Substitutions in a minibinder designed against a Bacteroidia ADP-ribosylglycohydrolase

The binder covers a surface formed by the C-terminal strand of the target, an ADP-ribosylglycohydrolase from Bacteroidia, and by the helices and loops beside it. The strand presents both backbone groups and hydrophobic side chains, with polar and charged residues around them. All structures and binding effects described here come from computed models of the complex and were not measured.

The target sequence, which may be one domain of the protein, is: MRGAIVGDILGSAFINSPQVTNNFQLLKPFSAYTDDTVLTISTADAILKNISYKDSIKEWTKKYPKAGYQSAFLEWALGNNPKEVYKSNGDGAARRVSPIGFAADSIEYAMIEAEKATIITHPTESKVKASQAYCGAIYLAKTGHKKTEIRDFLYKELGYQLPEKLSKDCAIKLNKRYESPVPCAIMAVLVAHNFEEAIRNAIWLDGPRNTISSIAGAVAQAYYKHIPKSIIRKSLSRLAPDLELVLSDFEDRYCDTIINNTKEEIKFNFH

The starting binder, 66 residues long, is: MEITVSKKELEEHRDKFEERLRSEFEENHGKDEDRYNRVKDRVDDAIEDLEESTDDGNAGLTIEVK

Predicted structure:
Amino acid sequence: MRGAIVGDILGSAFINSPQVTNNFQLLKPFSAYTDDTVLTISTADAILKNISYKDSIKEWTKKYPKAGYQSAFLEWALGNNPKEVYKSNGDGAARRVSPIGFAADSIEYAMIEAEKATIITHPTESKVKASQAYCGAIYLAKTGHKKTEIRDFLYKELGYQLPEKLSKDCAIKLNKRYESPVPCAIMAVLVAHNFEEAIRNAIWLDGPRNTISSIAGAVAQAYYKHIPKSIIRKSLSRLAPDLELVLSDFEDRYCDTIINNTKEEIKFNFH
Amino acid sequence: MEITVSKKELEEHRDKFEERLRSEFEENHGKDEDRYNRVKDRVDDAIEDLEESTDDGNAGLTIEVK
């Protein structure tokens, strides 16, 4: 799930950009984690501690109340007498669920837990499908399934028909059709050749760039298994210590991501 | 495979170096996209380290892939 946090941080600098060209600096001085990261950590911590997703969301939102939440979400999370269900039409639920895909030991479990985590705030069918697609794609990617098999899962189980080529307005068109940024974010990974390209595709798209990049980052982590050390060093240095601790504990337990290639496979001589 | 590149070459002709890297990889190790992506990620890291360590355009990097 480290790739989701990397994607949030890298994409955060482009949230308000009207257009992004093909040639851009990936890390900006103002790149920072958002509520996407805090909520992703809350899901990871819930899994590590075997506590409810709802309780973990409220706990972590109280710790980081200024991370960029929508007002209604913040009122629900911090409320004295909160309702059982906070209902939203926004994109927020899917962006937090990536740890479920990494922790799952079956596609069925990934889809069941994705629904549980989603209905707390986004009980509609389209939002549940989006979370199931996200967690299912992570699970299939981490277990060695090919891109064609991931496309088949998305179509057969969730009705997502993804175009073969990425376009500048792809995110807007798919978001409108499927009511989620998840399909276009997965597509950004499927047309890529490595983790960095997947993130660049996600930022290049028109749409909610930190959210698209967060989703793409998690799926790309699961599929490519390699994240460049420079990207990790430059992006994750901004995490608060307790966020980083949960990230590290979750990654050690549920992830097999390789930050560097093996030294015996490749040698570098600087001169 | 073994390939050598200078900082100056990377600054002026990065795209040509990347074409050379893929071509030499495929010639020596075959068409293996997953392995090439892992090698490319490590090479990009090493290039960044080279660029951060010196201002000398004649400084360089030798990459050996077994």
């Amino acid at each position: 799930m480290r790739g989701a946090i990397v994607g949030d941080i890298l994409g955060s600098a482009f949230i308000n950009s009207p257009q992004v060209t093909n040639n851009f600096q990936l890390l900006k001085p103002f790149s920072a984690y958002t509520d996407d990261t805090v909520l992703t950590i809350s899901t990871a911590d819930a899994i590590l501690k075997n506590i409810s997703y709802k309780d973990s969301i409220k706990e972590w939102t109280k710790k980081y109340p200024k991370a960029g939440y929508q007002s209604a979400f913040l009122e629900w999370a911090l409320g004295n007498n909160p309702k059982e269900v906070y209902k939203s039409n926004g994109d927020g639920a899917a962006r937090r669920v990536s740890p479920i895909g990494f922790a799952a030991d079956s596609i069925e479990y990934a889809m069941i837990e994705a629904e549980k985590a989603t209905i707390i705030t986004h009980p509609t069918e389209s939002k549940v499908k989006a979370s199931q697609a996200y967690c299912g794609a992570i699970y299939l990617a981490k277990t060695g399934h090919k891109k064609t098999e991931i496309r088949d899962f998305l179509y057969k189980e969730l009705g997502y028909q993804l175009p073969e080529k990425l376009s500048k307005d792809c995110a807007i068109k798919l978001n409108k059709r499927y009511e989620s940024p998840v399909p276009c974010a997965i597509m950004a990974v499927l047309v890529a050749h490595n983790f960095e390209e997947a993130i660049r595709n996600a930022i290049w798209l028109d749409g909610p760039r930190n959210t698209i990049s967060s989703i793409a980052g998690a799926v790309a982590q699961a599929y490519y298994k390699h994240i460049p050390k420079s990207i990790i060093r430059k992006s994750l240095s901004r995490l608060a210590p307790d966020l980083e601790l949960v990230l590290s504990d979750f990654e050690d337990r549920y992830c097999d991501t390789i930050i560097n290639n093996t030294k015996e496979e490749i040698k570098f001589n600087f001169h | 495979m073994e390939i050598t590149v200078s900082k100056k070459e990377l600054e002026e002709h990065r795209d040509k170096f990347e074409e050379r890297l893929r071509s030499e990889f495929e010639e020596n190790h075959g068409k293996d996209e997953d392995r090439y992506n892992r090698v490319k990620d490590r090479v990009d890291d090493a290039i960044e380290d080279l660029e951060e360590s010196t201002d000398d355009g004649n400084a360089g990097l030798t990459i050996e892939v077994k």

In the starting model, the binder's second strand pairs with the target's strand through the backbones of binder residues G60, T62, E64 and K66. The intervening L61, I63 and V65 join one face of the binder's third helix in covering target I266, F268 and F270. Each trial is compared with the parent sequence, meaning the best design up to that point.

Trial 1 makes the substitution N37E in the third helix, and predicted affinity is essentially unchanged. The asparagine only grazes target H193 and Y224, and the glutamate finds no stable partner in a model where the binder has shifted. Neither side chain appears to contribute much, and the starting design remains the parent sequence.

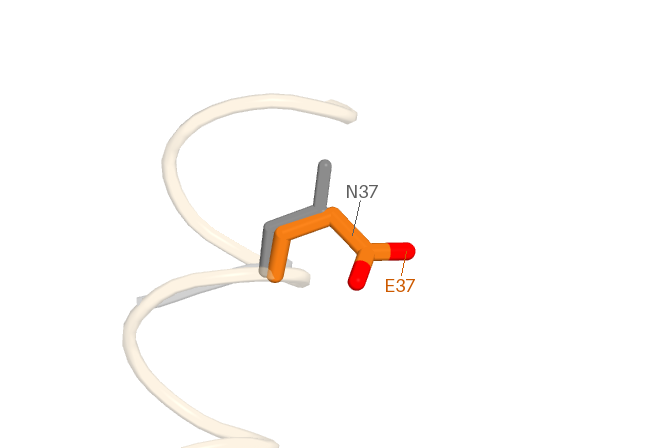
N37E, with the old binder overlaid on the new pose, the old side chain gray and the new one orange; target residues, blue in the close-ups, are too distant to be drawn here. Throughout, dashed lines are the polar contacts of just the one model drawn; the description keeps to bonds found in a majority of the models.

In trial 2, N37G is predicted to strengthen binding. The glycine itself only brushes target H193 and N194, but nearby binder E33 now rests against target H193, and binder D34 packs and forms a salt bridge with target K147. Removing a side chain that does little may let this part of the helix settle against the target. N37G is carried forward.

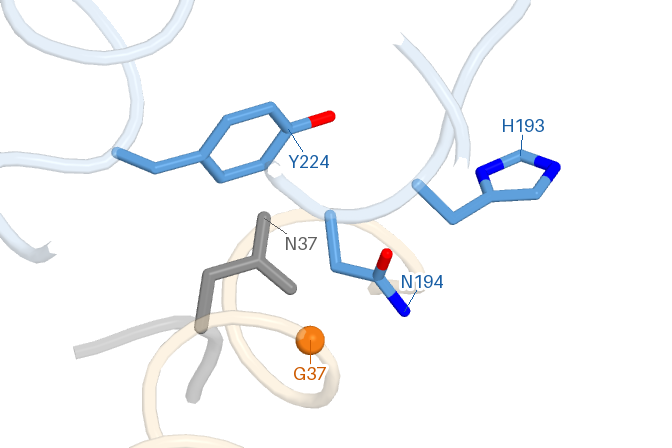
N37G with target H193, N194 and Y224.

Trial 3 introduces E52W farther along the same helix, and computed binding goes down. The glutamate has only a glancing contact with target R233, whereas the tryptophan lies against target K28 and P29. The binder moves, gaining a hydrogen bond from its D45 to target S230 but losing the contacts of E33 with target H193 and D34 with target K147. The large ring may draw the helix out of a better position, and it is not kept.

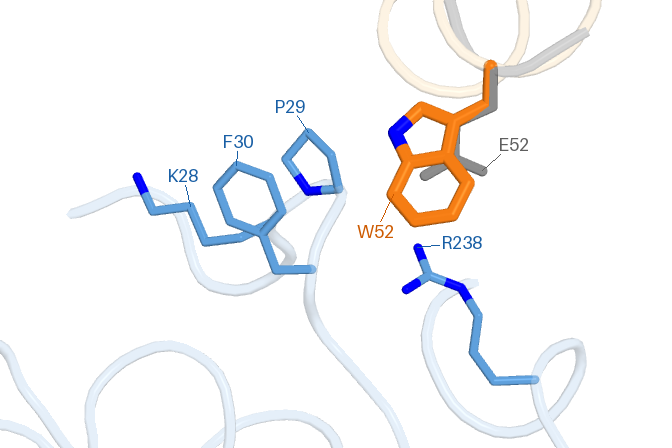
E52W with target K28, P29, F30 and R238, the old binder overlaid on the new pose.

With R42I in trial 4, predicted affinity increases greatly. In the middle of the third helix, the arginine lies against target H226, K263, I266 and F268, and the isoleucine keeps these neighbors except that T262 replaces K263. A compact hydrophobic side chain probably suits this partly nonpolar patch better than a long, charged one. Binder D34 also gains a hydrogen bond to target H193, and binder R38 a salt bridge to target E265. R42I joins the parent sequence.

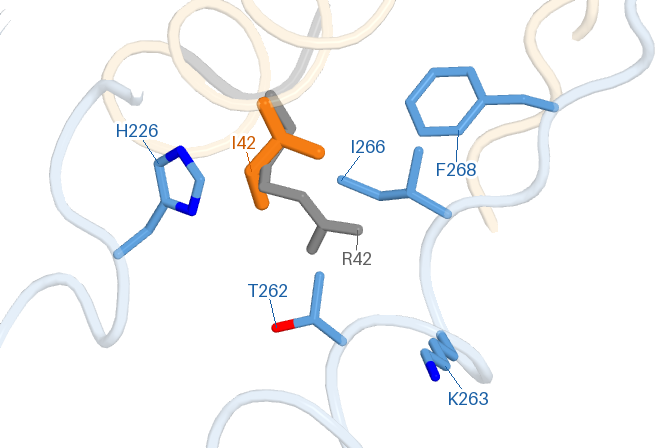
R42I with target H226, T262, K263, I266 and F268.

Trial 5 tests the adjacent substitution D41E, which is expected to enhance affinity. The aspartate contacts only target P228. The glutamate also lies against target N194, F195 and H226, and forms hydrogen bonds with H226 and the backbone of F195 and E196. Since the charge is the same, the extra methylene probably helps by bringing the carboxylate within reach of these partners. This apparently outweighs the nearby negative charge of target E196 and the loss of the binder's D34 hydrogen bond to target Y224 and I42 contact with target T262. D41E is retained.

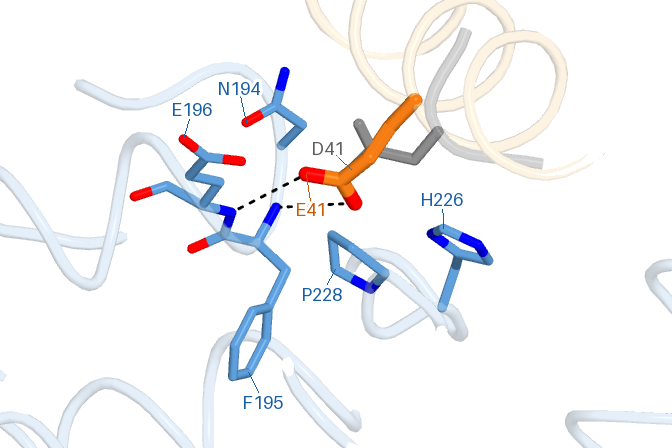
D41E with target N194, F195, E196, H226 and P228.

In trial 6, I63W in the second strand is predicted to weaken binding severely. The isoleucine sits on target F268, while the tryptophan also reaches target I266 and makes a backbone hydrogen bond with K267. Elsewhere, however, binder D49 leaves target F270, and binder T62 loses its hydrogen bond to target H271. The indole may be too bulky to fit without disturbing its surroundings, and I63 stays.

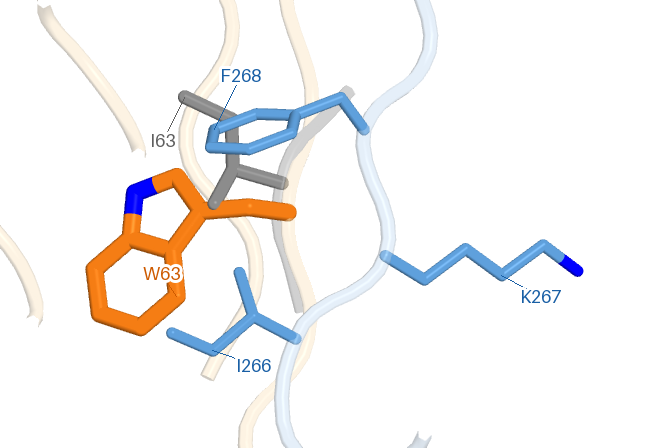
I63W with target I266, K267 and F268.

Trial 7, A46G in the third helix, leaves computed binding about level. The alanine methyl group rests on target F268, whereas glycine only skims F268 and F270. That small contact seems dispensable, but removing it brings no advantage, so the parent sequence is unchanged.

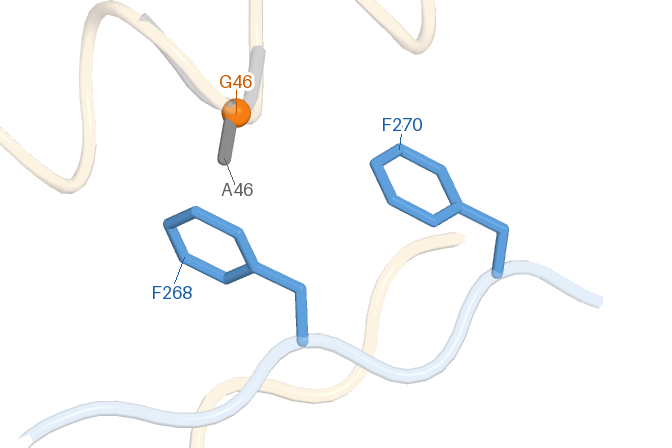
A46G with target F268 and F270.

Trial 8 combines V43W in the third helix with L61I in the second strand, and predicted affinity decreases sharply. Both original residues contact target F268. The tryptophan has no consistent contact with the target, and the isoleucine keeps only target F270, from which binder L50 now separates. Poorer coverage of the two rings is a plausible cause, although the effect cannot be assigned to either substitution. Neither is retained.

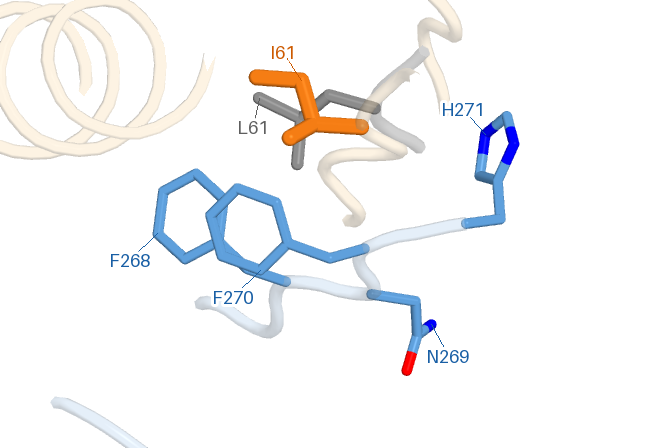
L61I with target F268, N269, F270 and H271.

In trial 9, D49S in the third helix is expected to reduce affinity. Both side chains lie against target F270, but the aspartate's salt bridge with target K229 becomes a hydrogen bond from a neutral serine. This suggests that the negative charge is useful beside the lysine, and the parent sequence keeps D49.

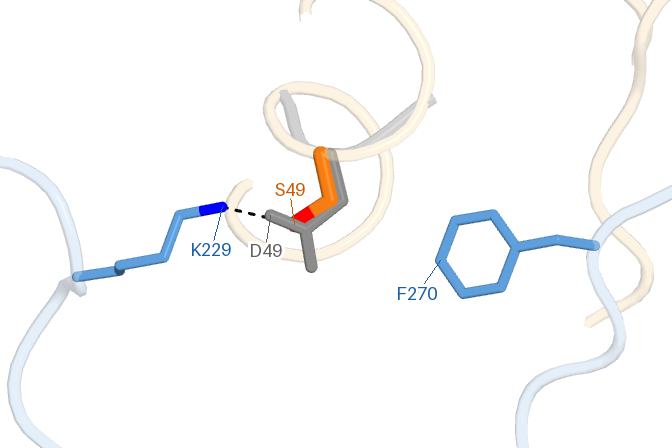
D49S with target K229 and F270.

Trial 10 pairs A46G with L50F, one helical turn away, and computed binding goes up. The glycine again gives up firm contact with target F268, while the phenylalanine takes the leucine's place on target F270. Binder S53 now also meets F270, and binder I42 regains target T262. Because A46G alone makes little difference in the same parent sequence, the gain points to L50F, perhaps through contact between aromatic rings, though it may depend on the room left by glycine. Both substitutions are carried forward.

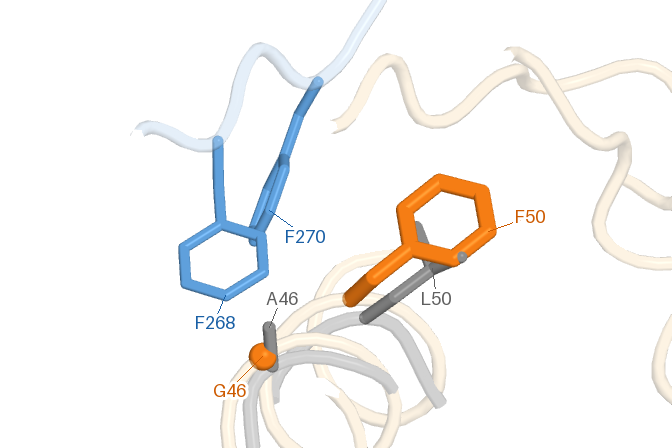
A46G and L50F with target F268 and F270.

In trial 11, I42A and L61A together are predicted to weaken binding greatly. Binder position 42 keeps target H226 but loses T262, I266 and F268, and position 61 keeps target F270 but loses F268. The salt bridge from binder E48 to target R233 and the contact of binder V65 with target I266 also disappear. The alanines are probably too short to cover the hydrophobic patch, though their separate effects are unknown. Both are discarded.

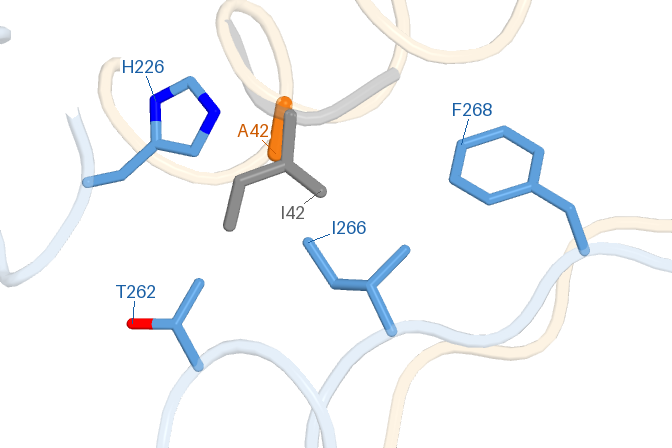
I42A with target H226, T262, I266 and F268.

Trial 12 makes the single substitution L61Q, and computed binding goes down steeply. The glutamine still lies on target F270, but a backbone hydrogen bond with target F268 replaces the leucine's packing against that ring. The binder shifts, so that its T4 meets target N269 and H271 and its R38 pairs with target E264. Binder R35 and R38 lose their salt bridges to target E265, and R38 its backbone hydrogen bond to target H193. A polar amide seems a poor replacement for leucine beside two phenylalanines, and L61 stays.

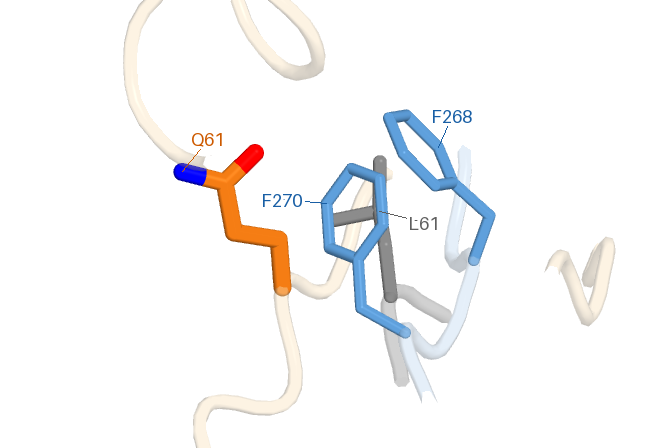
L61Q with target F268 and F270, the old binder overlaid on the new pose.

E41F, in trial 13, is expected to reduce affinity by a large margin. The phenylalanine retains only the packing against target H226 and cannot make the glutamate's hydrogen bonds. The binder is displaced, and its D34 loses target K147 and H193. The site appears to need a hydrogen-bond acceptor of suitable length, for which hydrophobic bulk does not compensate. E41 is kept.

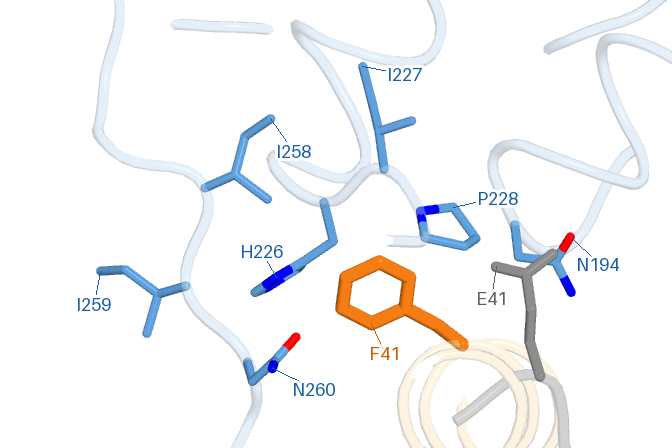
E41F with target N194, H226, I227, P228, I258, I259 and N260.

Trial 14 places E41R and D45S in the third helix, and predicted affinity decreases greatly. In the parent sequence, E41 bonds to target F195, E196 and H226, while D45 lies on target P228 and K229 and bonds to H226 and the K229 backbone. In the variant the binder is repositioned, with the arginine bonding to the backbone of target A141 and Y223 and the serine to target K147 and Y224. Binder D34 leaves target K147 for I258. The two carboxylates probably help hold the helix in place, but this trial does not separate their roles. Neither substitution is kept.

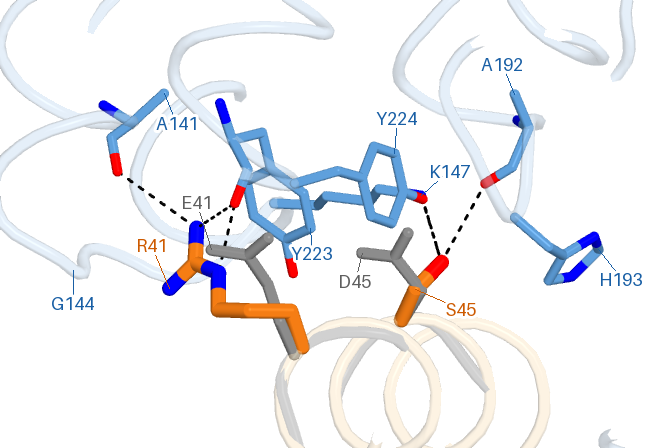
E41R and D45S with target A141, G144, K147, A192, H193, Y223 and Y224, the old binder overlaid on the new pose.

In trial 15, T4E in the binder's first strand has no appreciable effect on predicted affinity. The threonine scarcely reaches target H271, whereas the glutamate rests against it and forms a hydrogen bond. At the edge of the interface, such a bond may do little more than replace one with water. The parent sequence keeps T4.

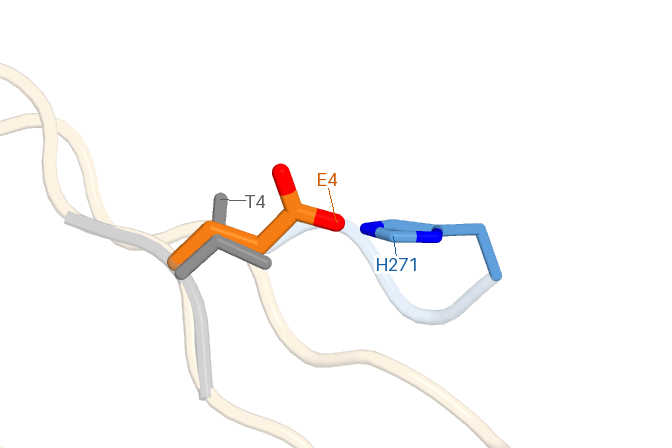
T4E with target H271.

Trial 16 combines D34Y in the third helix with G60T in the second strand, and the pair is predicted to weaken binding drastically. In the parent sequence, D34 forms a salt bridge with target K147, bonds to H193 and Y223 and lies against Y224, while G60 pairs with the backbone of target H271. The variant cannot be placed reliably on the target, so its contacts cannot explain the result or show which substitution is responsible. Both are dropped.

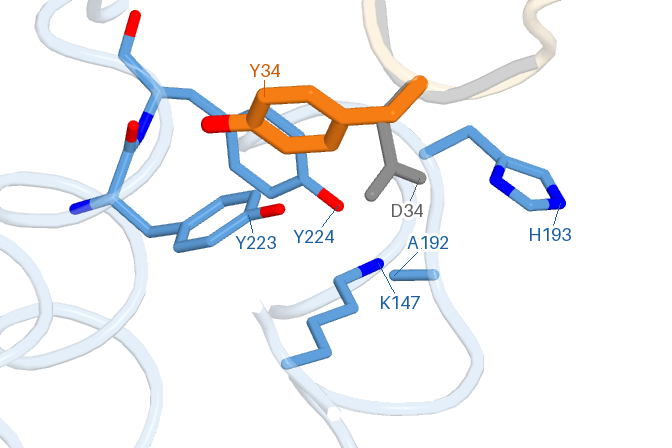
D34Y with target K147, A192, H193, Y223 and Y224, the variant overlaid on the earlier design's pose.

With E64I in trial 17, computed binding stays much the same. Either residue makes the backbone hydrogen bond from the second strand to target K267, which probably explains the tolerance for such different side chains. Binder D49 loses its contact with target F270 at no evident cost. The substitution is not adopted.

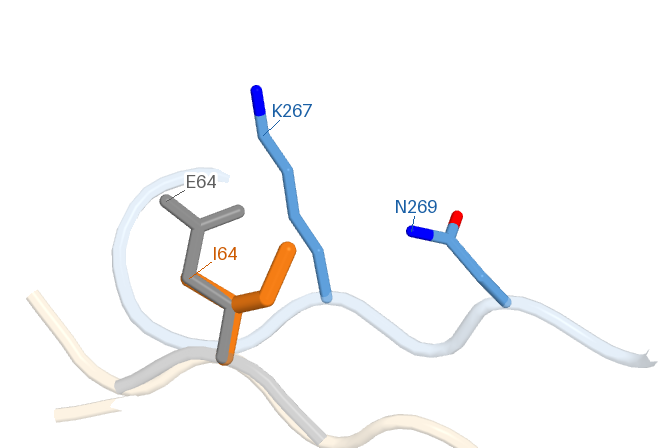
E64I with target K267 and N269.

The best design overall carries N37G, D41E, R42I, A46G and L50F. Its interface is modeled with confidence, and it is predicted to bind far more strongly than the starting design. Its sequence is: MEITVSKKELEEHRDKFEERLRSEFEENHGKDEDRYGRVKEIVDDGIEDFEESTDDGNAGLTIEVK

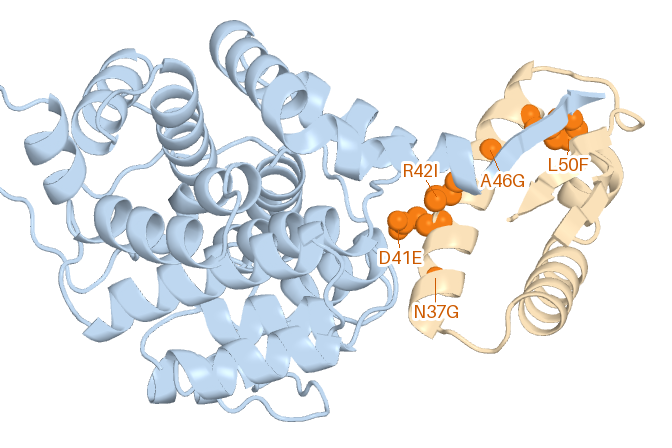
The whole final complex, with the target pale blue, the binder pale orange and the side chains that differ from the start shown as orange spheres.

The predictions favor a binder that pairs a strand with target residues E265 to H271 and covers target I266, F268 and F270 with closely fitting hydrophobic side chains. On the binder, these are isoleucine at 42 and 63, leucine at 61, and phenylalanine at 50 alongside glycine at 46. They also favor acidic residues along the binder's helix: glutamate at 41 to reach the target backbone at F195 and E196, and aspartate at 49 beside target K229. Binder D34 and D45 make extensive polar contacts, although neither is varied alone. Glycine is preferred at binder position 37, while the changes tried at 4 and 64 matter little. The models argue against tryptophan at binder position 52 or 63, glutamine at 61, and loss of the carboxylate at 41 or 49, as well as the pairs I42A with L61A, V43W with L61I, and D34Y with G60T.